Side-chain edits in a nanobody against the RecR Toprim domain

The starting design is a nanobody of 121 residues that sits against helices, a strand and neighboring loops of its target, the Toprim domain of recombination protein RecR from Chloroflexus aurantiacus. Every complex described here is a computed model, and every outcome is a prediction rather than a measurement.

Target sequence: TKICVVEEPLDVLAIERTGAYRGLYHVLHGHIAPLEGIYREDLKIEELLARVRSEPVQEVILATNPNTEGEATAFLLLRDLAPLGVRVTRPARGLP

Starting design: EVQLLESGGGEVQPGGSLRLSCAASGFTFSKYFVHWYRQAPGKQREWVSTIISDRVPIYASSVKGRFTISRDNAKNTLYLQMSSLRAEDTAVYYCAKEIRSGRELQLDYYWGQGTLVTVKP

The two are predicted to dock like this:
């Protein structure tokens, strides 16, 4: 059981169209943007953590956008998820 | 080989300021996230701040508004400007660079040797 974390609802559609992922999604409804005043409490992060604690989640895939804000978001999520002992992966980390 | 060399630590009074530097070599500095961590006596290392790019600094809640992270890619140097220092900021401060090991994310780093900051009570 895997959860694929995305920034916006349309990202779910884009990933579904690839046919490469068959799992659950979690939509944050934004990304970290400190210069715009958007921090972790403005995103659906606590809801994600509650899901990971209450469901048999084996892997969390951080599919936030491959840009600076998406990397910042992924990093903060990793810090929140690592103590929970779940495997955390990222498919497009900073671009190869 | 990756090298990270911190400097700028010292003793200050509460409310004081210090600027820490970290000279980096052995990797393409501008392409990596670089971090500050600290370790107070008897405690585990804790994350302080990360700069993702020239434009996206992020901070632990305990230092937000008091510390400013920056980088100078031309000089391969990471900085931490600390102000309004408190006794609880006393720690060895470390510069950190990620160790890449595939697509699985872990909080593993190359570490510098650290620079001591002491805020007198």
């Amino acid at each position: 059981t895997k959860i694929c974390v995305v920034e916006e609802p349309l990202d779910v559609l884009a990933i579904e169209r690839t046919g490469a992922y068959r799992g659950l999604y979690h939509v944050l409804h934004g990304h970290i943007a400190p210069l715009e005043g958007i921090y972790r409490e403005d995103l659906k992060i606590e809801e994600l953590l509650a899901r990971v604690r209450s469901e048999p989640v084996q892997e969390v895939i951080l599919a936030t956008n491959p840009n600076t804000e998406g990397e910042a978001t992924a990093f903060l999520l990793l810090r929140d998820l690592a103590p929970l002992g779940v495997r955390v992966t990222r498919p497009a980390r900073g671009l190869p | 080989e990756v090298q990270l060399l911190e400097s700028g630590g010292g003793e200050v009074q509460p409310g004081g300021s210090l600027r820490l530097s970290c000279a980096a070599s052995g990797f393409t500095f501008s392409k990596y996230f670089v971090h500050w961590y600290r370790q107070a006596p008897g405690k585990q290392r804790e994350w302080v701040s990360t700069i993702i790019s020239d434009r996206v600094p992020i901070y632990a809640s305990s230092v937000k508004g008091r510390f400013t992270i920056s980088r100078d890619n031309a000089k391969n140097t990471l900085y931490l400007q600390m102000s309004s220092l408190r006794a609880e900021d006393t720690a060895v401060y470390y510069c950190a660079k990620e160790i890449r090991s595939g697509r699985e994310l872990q909080l593993d780093y190359y570490w510098g040797q650290g620079t001591l900051v002491t805020v007198k009570p």

Residues are numbered sequentially along each chain, not by an antibody scheme. The target's helical residue Phe75 is surrounded by the binder's His35 from CDR1, Trp47 from the framework, and Thr50 and Ile58 from CDR2. In CDR3, Arg103 and Leu105 form backbone hydrogen bonds with target Arg90 and Val88, respectively, while Glu104 makes a salt bridge with target Arg87. Binder Leu107 rests against target Leu78, Arg79 and Ala82. Each new design is built on, and compared with, the best one so far, called the incumbent.

The first design changes Val56 to Gln in CDR2 and is predicted to weaken binding. Valine lies against target Pro34 and Thr68, whereas the glutamine variant cannot be placed on the target with confidence. A compact nonpolar group probably suits the proline ring better than a long, flexible amide does.

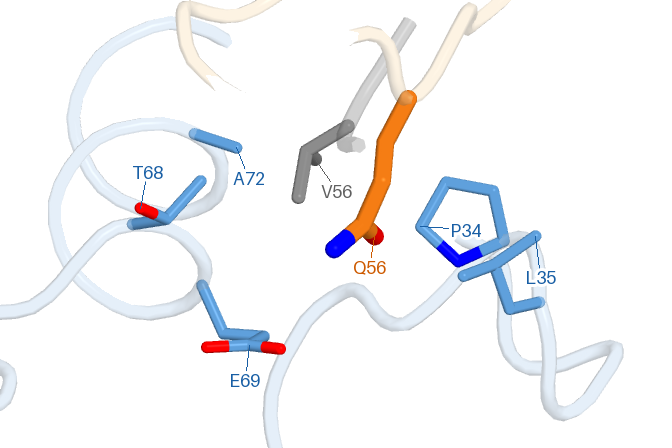
Val56 to Gln, with the old side chain in gray, the new one in orange, and target residues including Pro34 and Thr68 in blue. Each close-up shows one of several predicted models, with close polar atoms joined by dashes; only those that persist from model to model count as bonds in the text.

Changing Ile58 to Thr, also in CDR2, has a negative predicted effect. Isoleucine touches Phe75 and Leu76, a hydrophobic patch on the target helix. The new model is too uncertain to show what threonine does, but a shorter, more polar side chain would be expected to cover that patch less well.

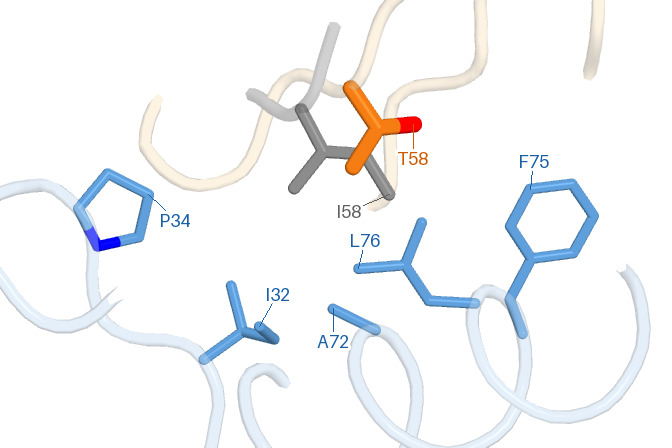
Ile58 to Thr beside target Ala72, Phe75 and Leu76.

With Ile58 to Asn and Arg103 to Asn together, predicted affinity falls. The edits replace both the hydrophobic partner of target Phe75 and Leu76 and the CDR3 residue that bonds to target Arg90 and leans on Pro91. No reliable binding geometry emerges, and the loss cannot be assigned to either edit.

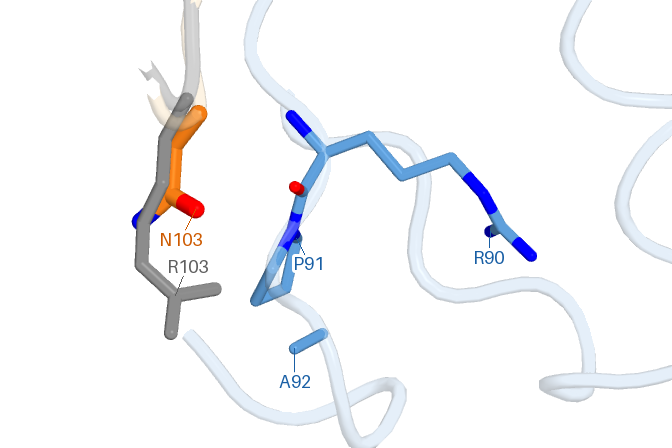
Arg103 to Asn beside target Arg90, Pro91 and Ala92.

Phe33 to Tyr, in CDR1, leaves predicted affinity about the same. The ring still lies against target Glu71, and tyrosine adds a hydrogen bond to it. Such a bond may only repay the cost of taking its polar partners away from water. The starting design remains the incumbent.

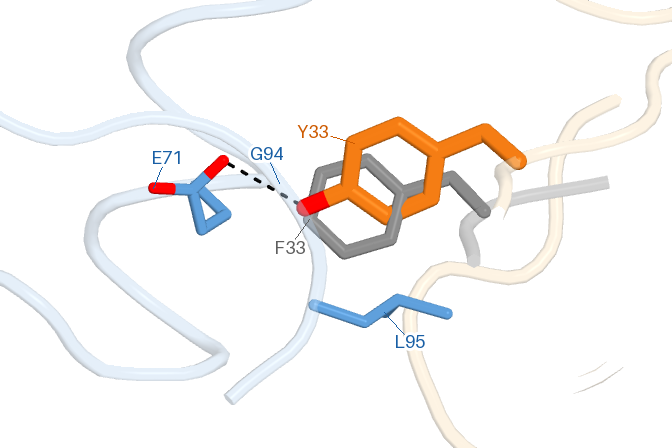
Phe33 to Tyr with target Glu71, Gly94 and Leu95.

Arg103 to Tyr is predicted to impair binding. Arginine contacts target Pro91 and bonds to Arg90 through its backbone, which tyrosine could do in principle, yet the variant has no dependable placement. A bulky ring may be hard to accommodate in this part of CDR3.

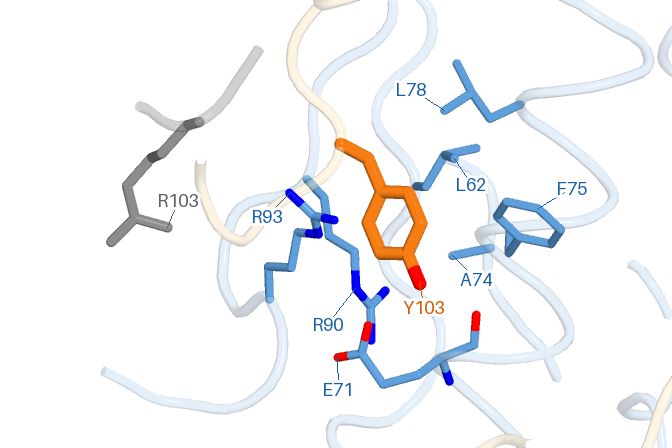
Arg103 to Tyr, laid onto the earlier design's pose, with target residues including Phe75, Leu78 and Arg90.

For Gln106 to Thr, in CDR3, the predicted effect is positive. Both residues only graze target Leu78, and binder Trp47 loses its contact with target Leu76, so the contacts do not explain the gain. An influence on the shape of the loop is one possibility. This design becomes the incumbent, and Thr106 is carried forward.

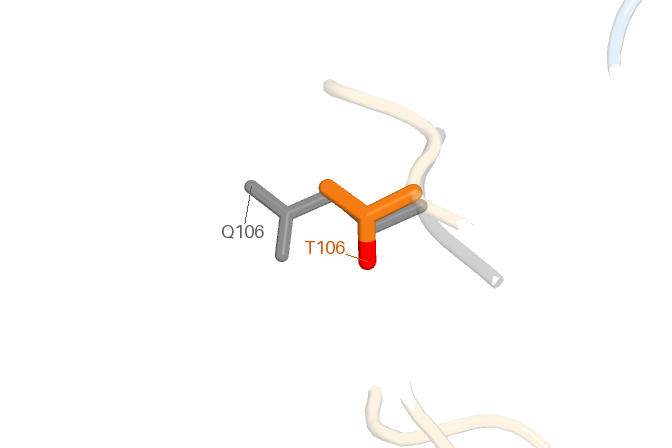
Gln106 to Thr, with no target residue close enough to be drawn.

The next design combines Phe33 to Tyr with Thr50 to Glu and is predicted to weaken binding. Tyr33 hydrogen bonds to target Glu71 and reaches Phe75, while position 50 trades its contact with target Phe75 for a salt bridge to Arg79. Meanwhile binder Trp47 loses target Phe75, and binder Ile58 loses both Phe75 and Leu76. Since the tyrosine alone is neutral in the starting design, glutamate is the likelier cause: a charge here seems to disturb more hydrophobic packing than its salt bridge is worth.

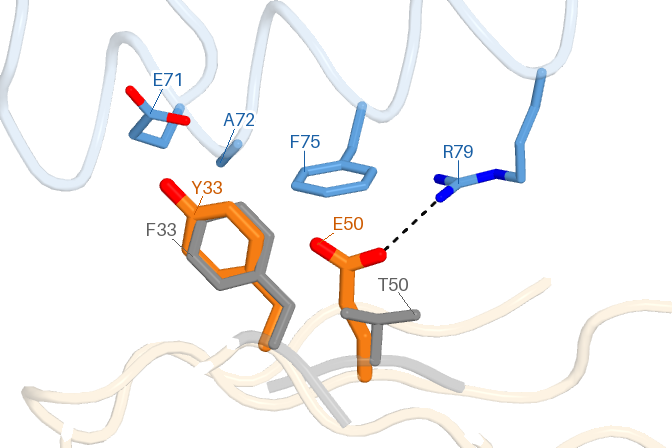
Phe33 to Tyr and Thr50 to Glu with target Glu71, Phe75 and Arg79.

Arg103 to Asp makes no appreciable difference to predicted binding, and the incumbent stays. The backbone hydrogen bond with target Arg90 survives, and the packing shifts from target Pro91 to Arg90. Tolerance of a full charge reversal suggests that the backbone bond matters more here than the charge, although the tyrosine variant indicates that not every side chain will do.

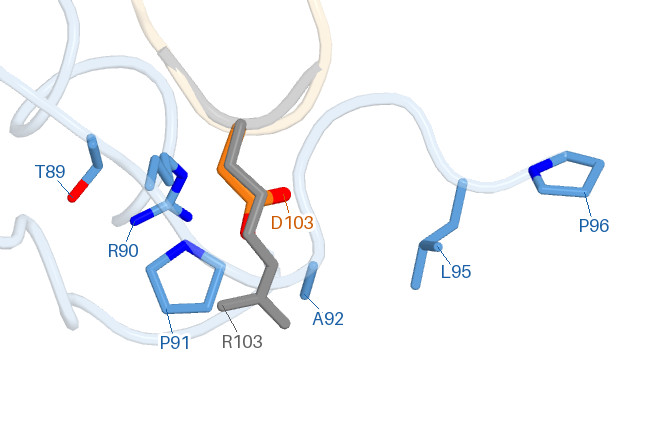
Arg103 to Asp near target Thr89, Arg90 and Pro91.

Phe33 to Leu is predicted to improve binding. The contact with target Glu71 disappears, and leucine only brushes target Phe75. The contacts offer no clear reason, though a smaller aliphatic residue may leave the glutamate more room and more water than either aromatic ring does. Leu33 joins Thr106 in the incumbent.

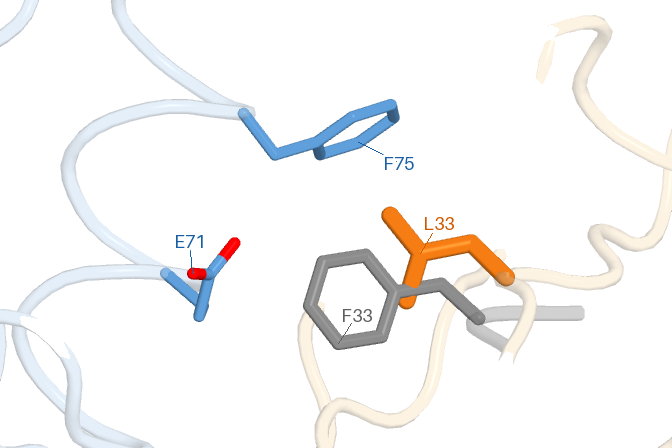
Phe33 to Leu with target Glu71 and Phe75.

When the edit is Ile58 to Tyr, predicted affinity falls. Tyrosine keeps target Leu76 and reaches Ile32, Pro34 and Ala72, but gives up Phe75. A wider spread of contacts is thus not necessarily a better one. Taken with the threonine variant, this suggests that the site favors a medium-sized hydrophobic residue that stays against Phe75.

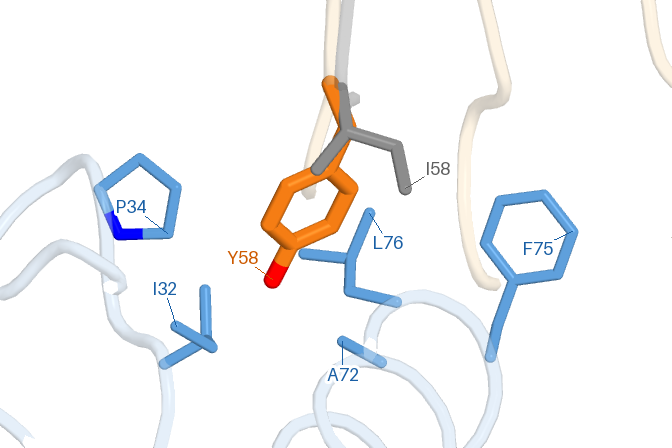
Ile58 to Tyr among target Ile32, Pro34, Ala72, Phe75 and Leu76.

Pairing Arg103 to Asp with Leu105 to Phe is predicted to strengthen binding. Arg103, which in the incumbent's model forms a salt bridge with target Glu59, gives way to an aspartate that touches target Thr89 and Pro91. Phe105 keeps leucine's contacts with target Leu78, Val88 and Arg90 and adds Leu62, Ala74, Phe75 and Thr89. Both positions retain their backbone hydrogen bonds.

The ring appears to fill a hydrophobic pocket between the target's helix and strands that leucine only partly occupies. Because Asp103 alone is neutral in an earlier incumbent, phenylalanine is the more probable source of the gain. Both edits are carried forward.

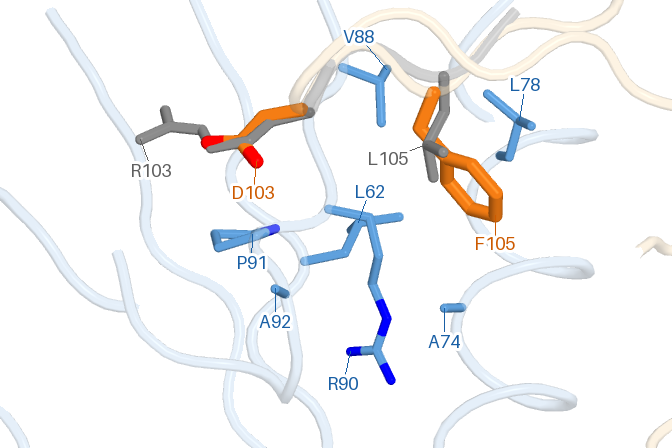
Leu105 to Phe and Arg103 to Asp with target residues including Leu62, Leu78, Val88 and Arg90.

Phe105 to Ile has a negative predicted effect. Isoleucine preserves the backbone bond to target Val88, but its packing shrinks to Leu78 and Val88. Elsewhere, binder Asp103 loses target Pro91 and binder Lys64 picks up target Tyr39. Hydrophobic character alone seems insufficient, as the shorter, branched side chain does not reach target Leu62 and Ala74.

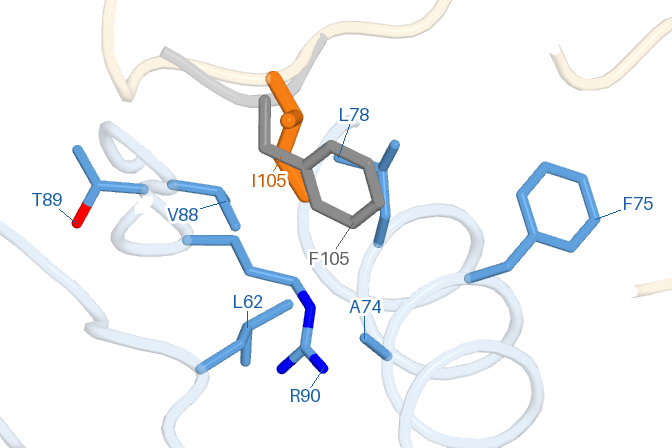
Phe105 to Ile among target Leu62, Ala74, Leu78 and Val88.

A design with Ser53 to Glu and Tyr109 to Lys is predicted to impair binding severely. Glutamate, like serine, touches and hydrogen bonds to target Thr68. Tyr109 has only a glancing contact with target Phase75, and lysine has no lasting one. These small changes do not account for so large a loss. Glutamate may be unwelcome near the target's acidic residues, or tyrosine may support CDR3, but the edits are not tested apart.

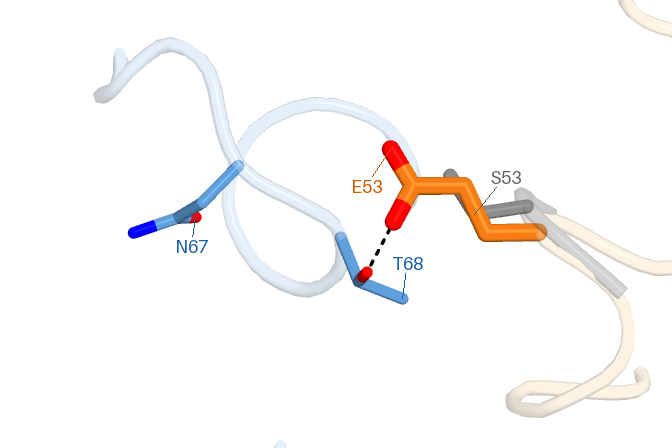
Ser53 to Glu beside target Asn67 and Thr68.

With Ile52 to Thr and Glu104 to Asp, predicted affinity falls sharply. Ile52 spans target Thr68, Glu71 and Ala72, whereas threonine reaches only Thr68. Asp104 keeps the salt bridge to target Arg87 but no longer lies against it. Binder Asp54 also replaces Ser53 in packing against target Thr68, and binder Ile58 loses target Phe75. Both edits shorten a side chain, and the thinner packing at either site could be responsible.

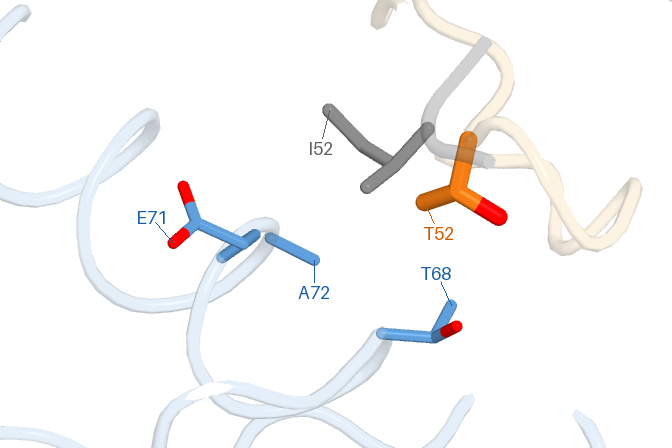
Ile52 to Thr with target Thr68, Glu71 and Ala72.

Phe105 to Gly is predicted to weaken binding greatly. The ring that spans the pocket from target Leu62 to Leu78 is gone, and the model no longer settles on a convincing complex. Glycine would leave the pocket empty and probably loosen the backbone that pairs with target Val88.

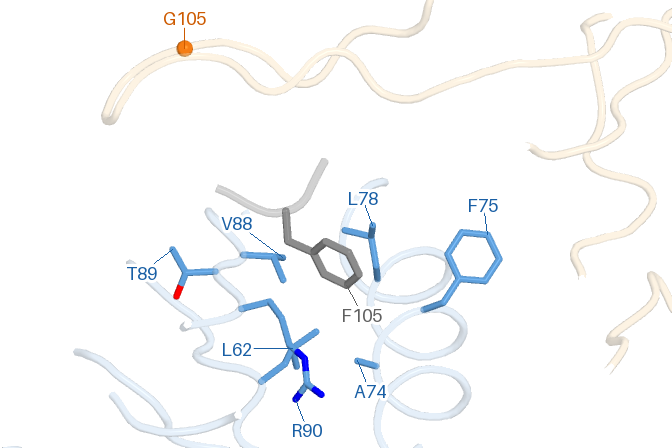
Phe105 to Gly, laid onto the earlier design's pose, with target residues including Leu62, Leu78 and Val88.

The predicted effect of Thr106 to Val is strongly negative. Either residue scarcely meets target Leu78, but with valine, binder Asp103 loses its contacts with target Thr89 and Pro91. Valine has nearly the shape of threonine, with a methyl in place of the hydroxyl. As threonine also outranks glutamine, a hydroxyl close to the backbone may help hold CDR3 in its bound shape.

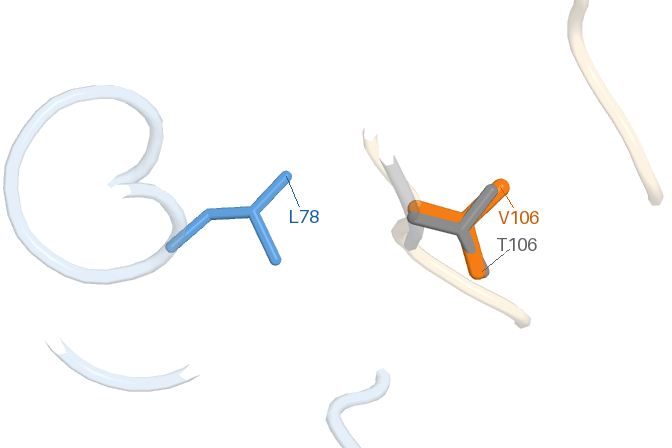
Thr106 to Val beside target Leu78.

Asp103 to Glu together with Phe105 to Gly is predicted to impair binding greatly. In the incumbent these positions bond to the backbone of target Arg90 and Val88, but the variant's placement is too doubtful for contacts to be read. Glycine alone already causes a large predicted loss, so this design says little about glutamate beyond its failure to compensate.

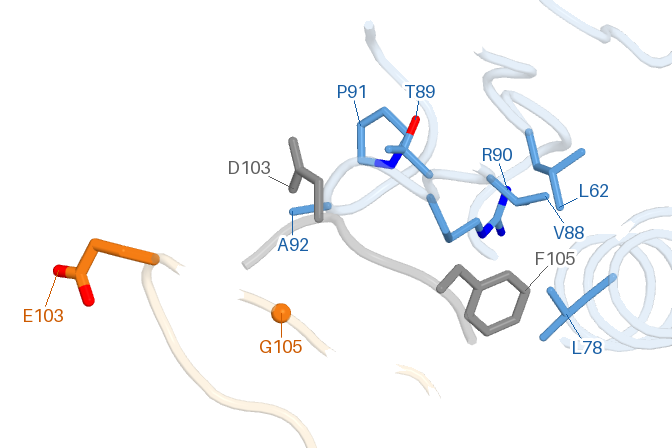
Phe105 to Gly and Asp103 to Glu, laid onto the earlier design's pose, with target residues including Leu62, Val88 and Arg90.

With Thr50 to Ser, in CDR2, predicted affinity rises. Threonine has only marginal contact with target Phe75 in the incumbent, whereas serine sits against the ring, as binder Leu33 now does too. Binder Arg55 gains target Leu35 and binder Val56 gains target Glu69, although binder Ile52 loses target Ala72 and binder Ser53 loses its hydrogen bond to target Thr68. Removing a methyl group may let this face settle closer around Phe75. The design becomes the incumbent.

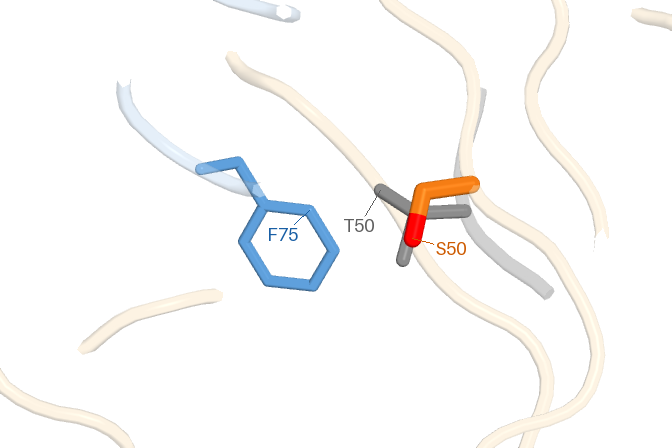
Thr50 to Ser beside target Phe75.

Arg55 to Phe has a large negative predicted effect. Arginine lies along target Leu35 and forms a salt bridge with Glu69, while phenylalanine does neither and merely skims target Thr68. Binder Val56 also loses target Glu69 and Ala72, though binder Ile52 regains the latter. The site appears to suit a long side chain with a positive tip, which can serve a nonpolar neighbor and an acidic one at once.

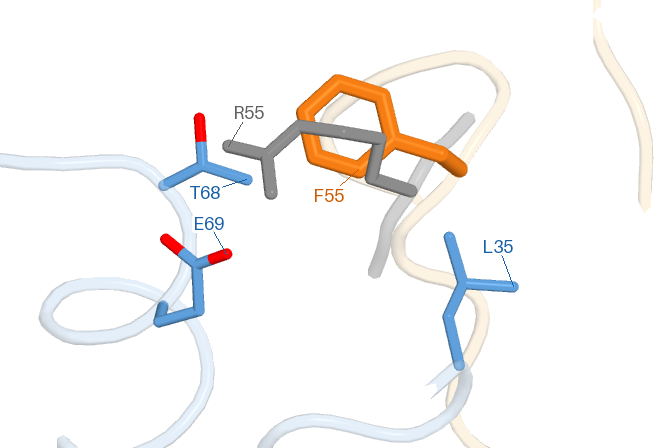
Arg55 to Phe with target Leu35, Thr68 and Glu69.

The best design overall carries Phe33 to Leu, Thr50 to Ser, Arg103 to Asp, Leu105 to Phe and Gln106 to Thr. It is predicted to bind far better than the starting design, and its interface is modeled with confidence.

Final design: EVQLLESGGGEVQPGGSLRLSCAASGFTFSKYLVHWYRQAPGKQREWVSSIISDRVPIYASSVKGRFTISRDNAKNTLYLQMSSLRAEDTAVYYCAKEIRSGDEFTLDYYWGQGTLVTVKP

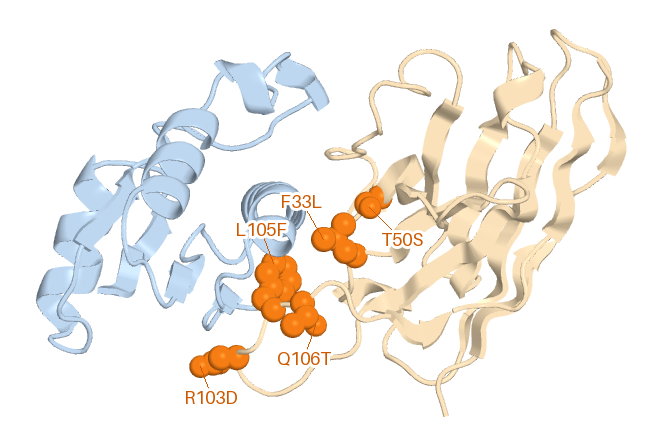
The final complex, with the target in pale blue, the binder in pale orange and the side chains that differ from the start as orange spheres.

Against this target, the predictions favor a CDR3 that pairs its backbone with target Val88 and Arg90 and places a phenylalanine at position 105, in the pocket lined by target Leu62, Ala74 and Leu78. Binder position 103 accepts arginine or aspartate, and position 106 does best with threonine despite hardly meeting the target. Around target Phe75, they favor modest side chains beside the binder's His35 and Trp47: leucine at 33, serine at 50 and isoleucine at 58. Complementary charges flank this core, with binder Arg55 facing target Glu69 and binder Glu104 facing target Arg87, though only the former is tested alone.

The predictions argue against isoleucine or glycine at binder position 105, valine at 106, an aromatic ring at 55, 58 or 103, a polar replacement at 56 or 58, and probably an acid at 50. They also discourage shortening Ile52 and Glu104 together, or putting charges at 53 and 109 together. On this surface, close hydrophobic fit and a well-supported CDR3 appear to be worth more than an added polar bond.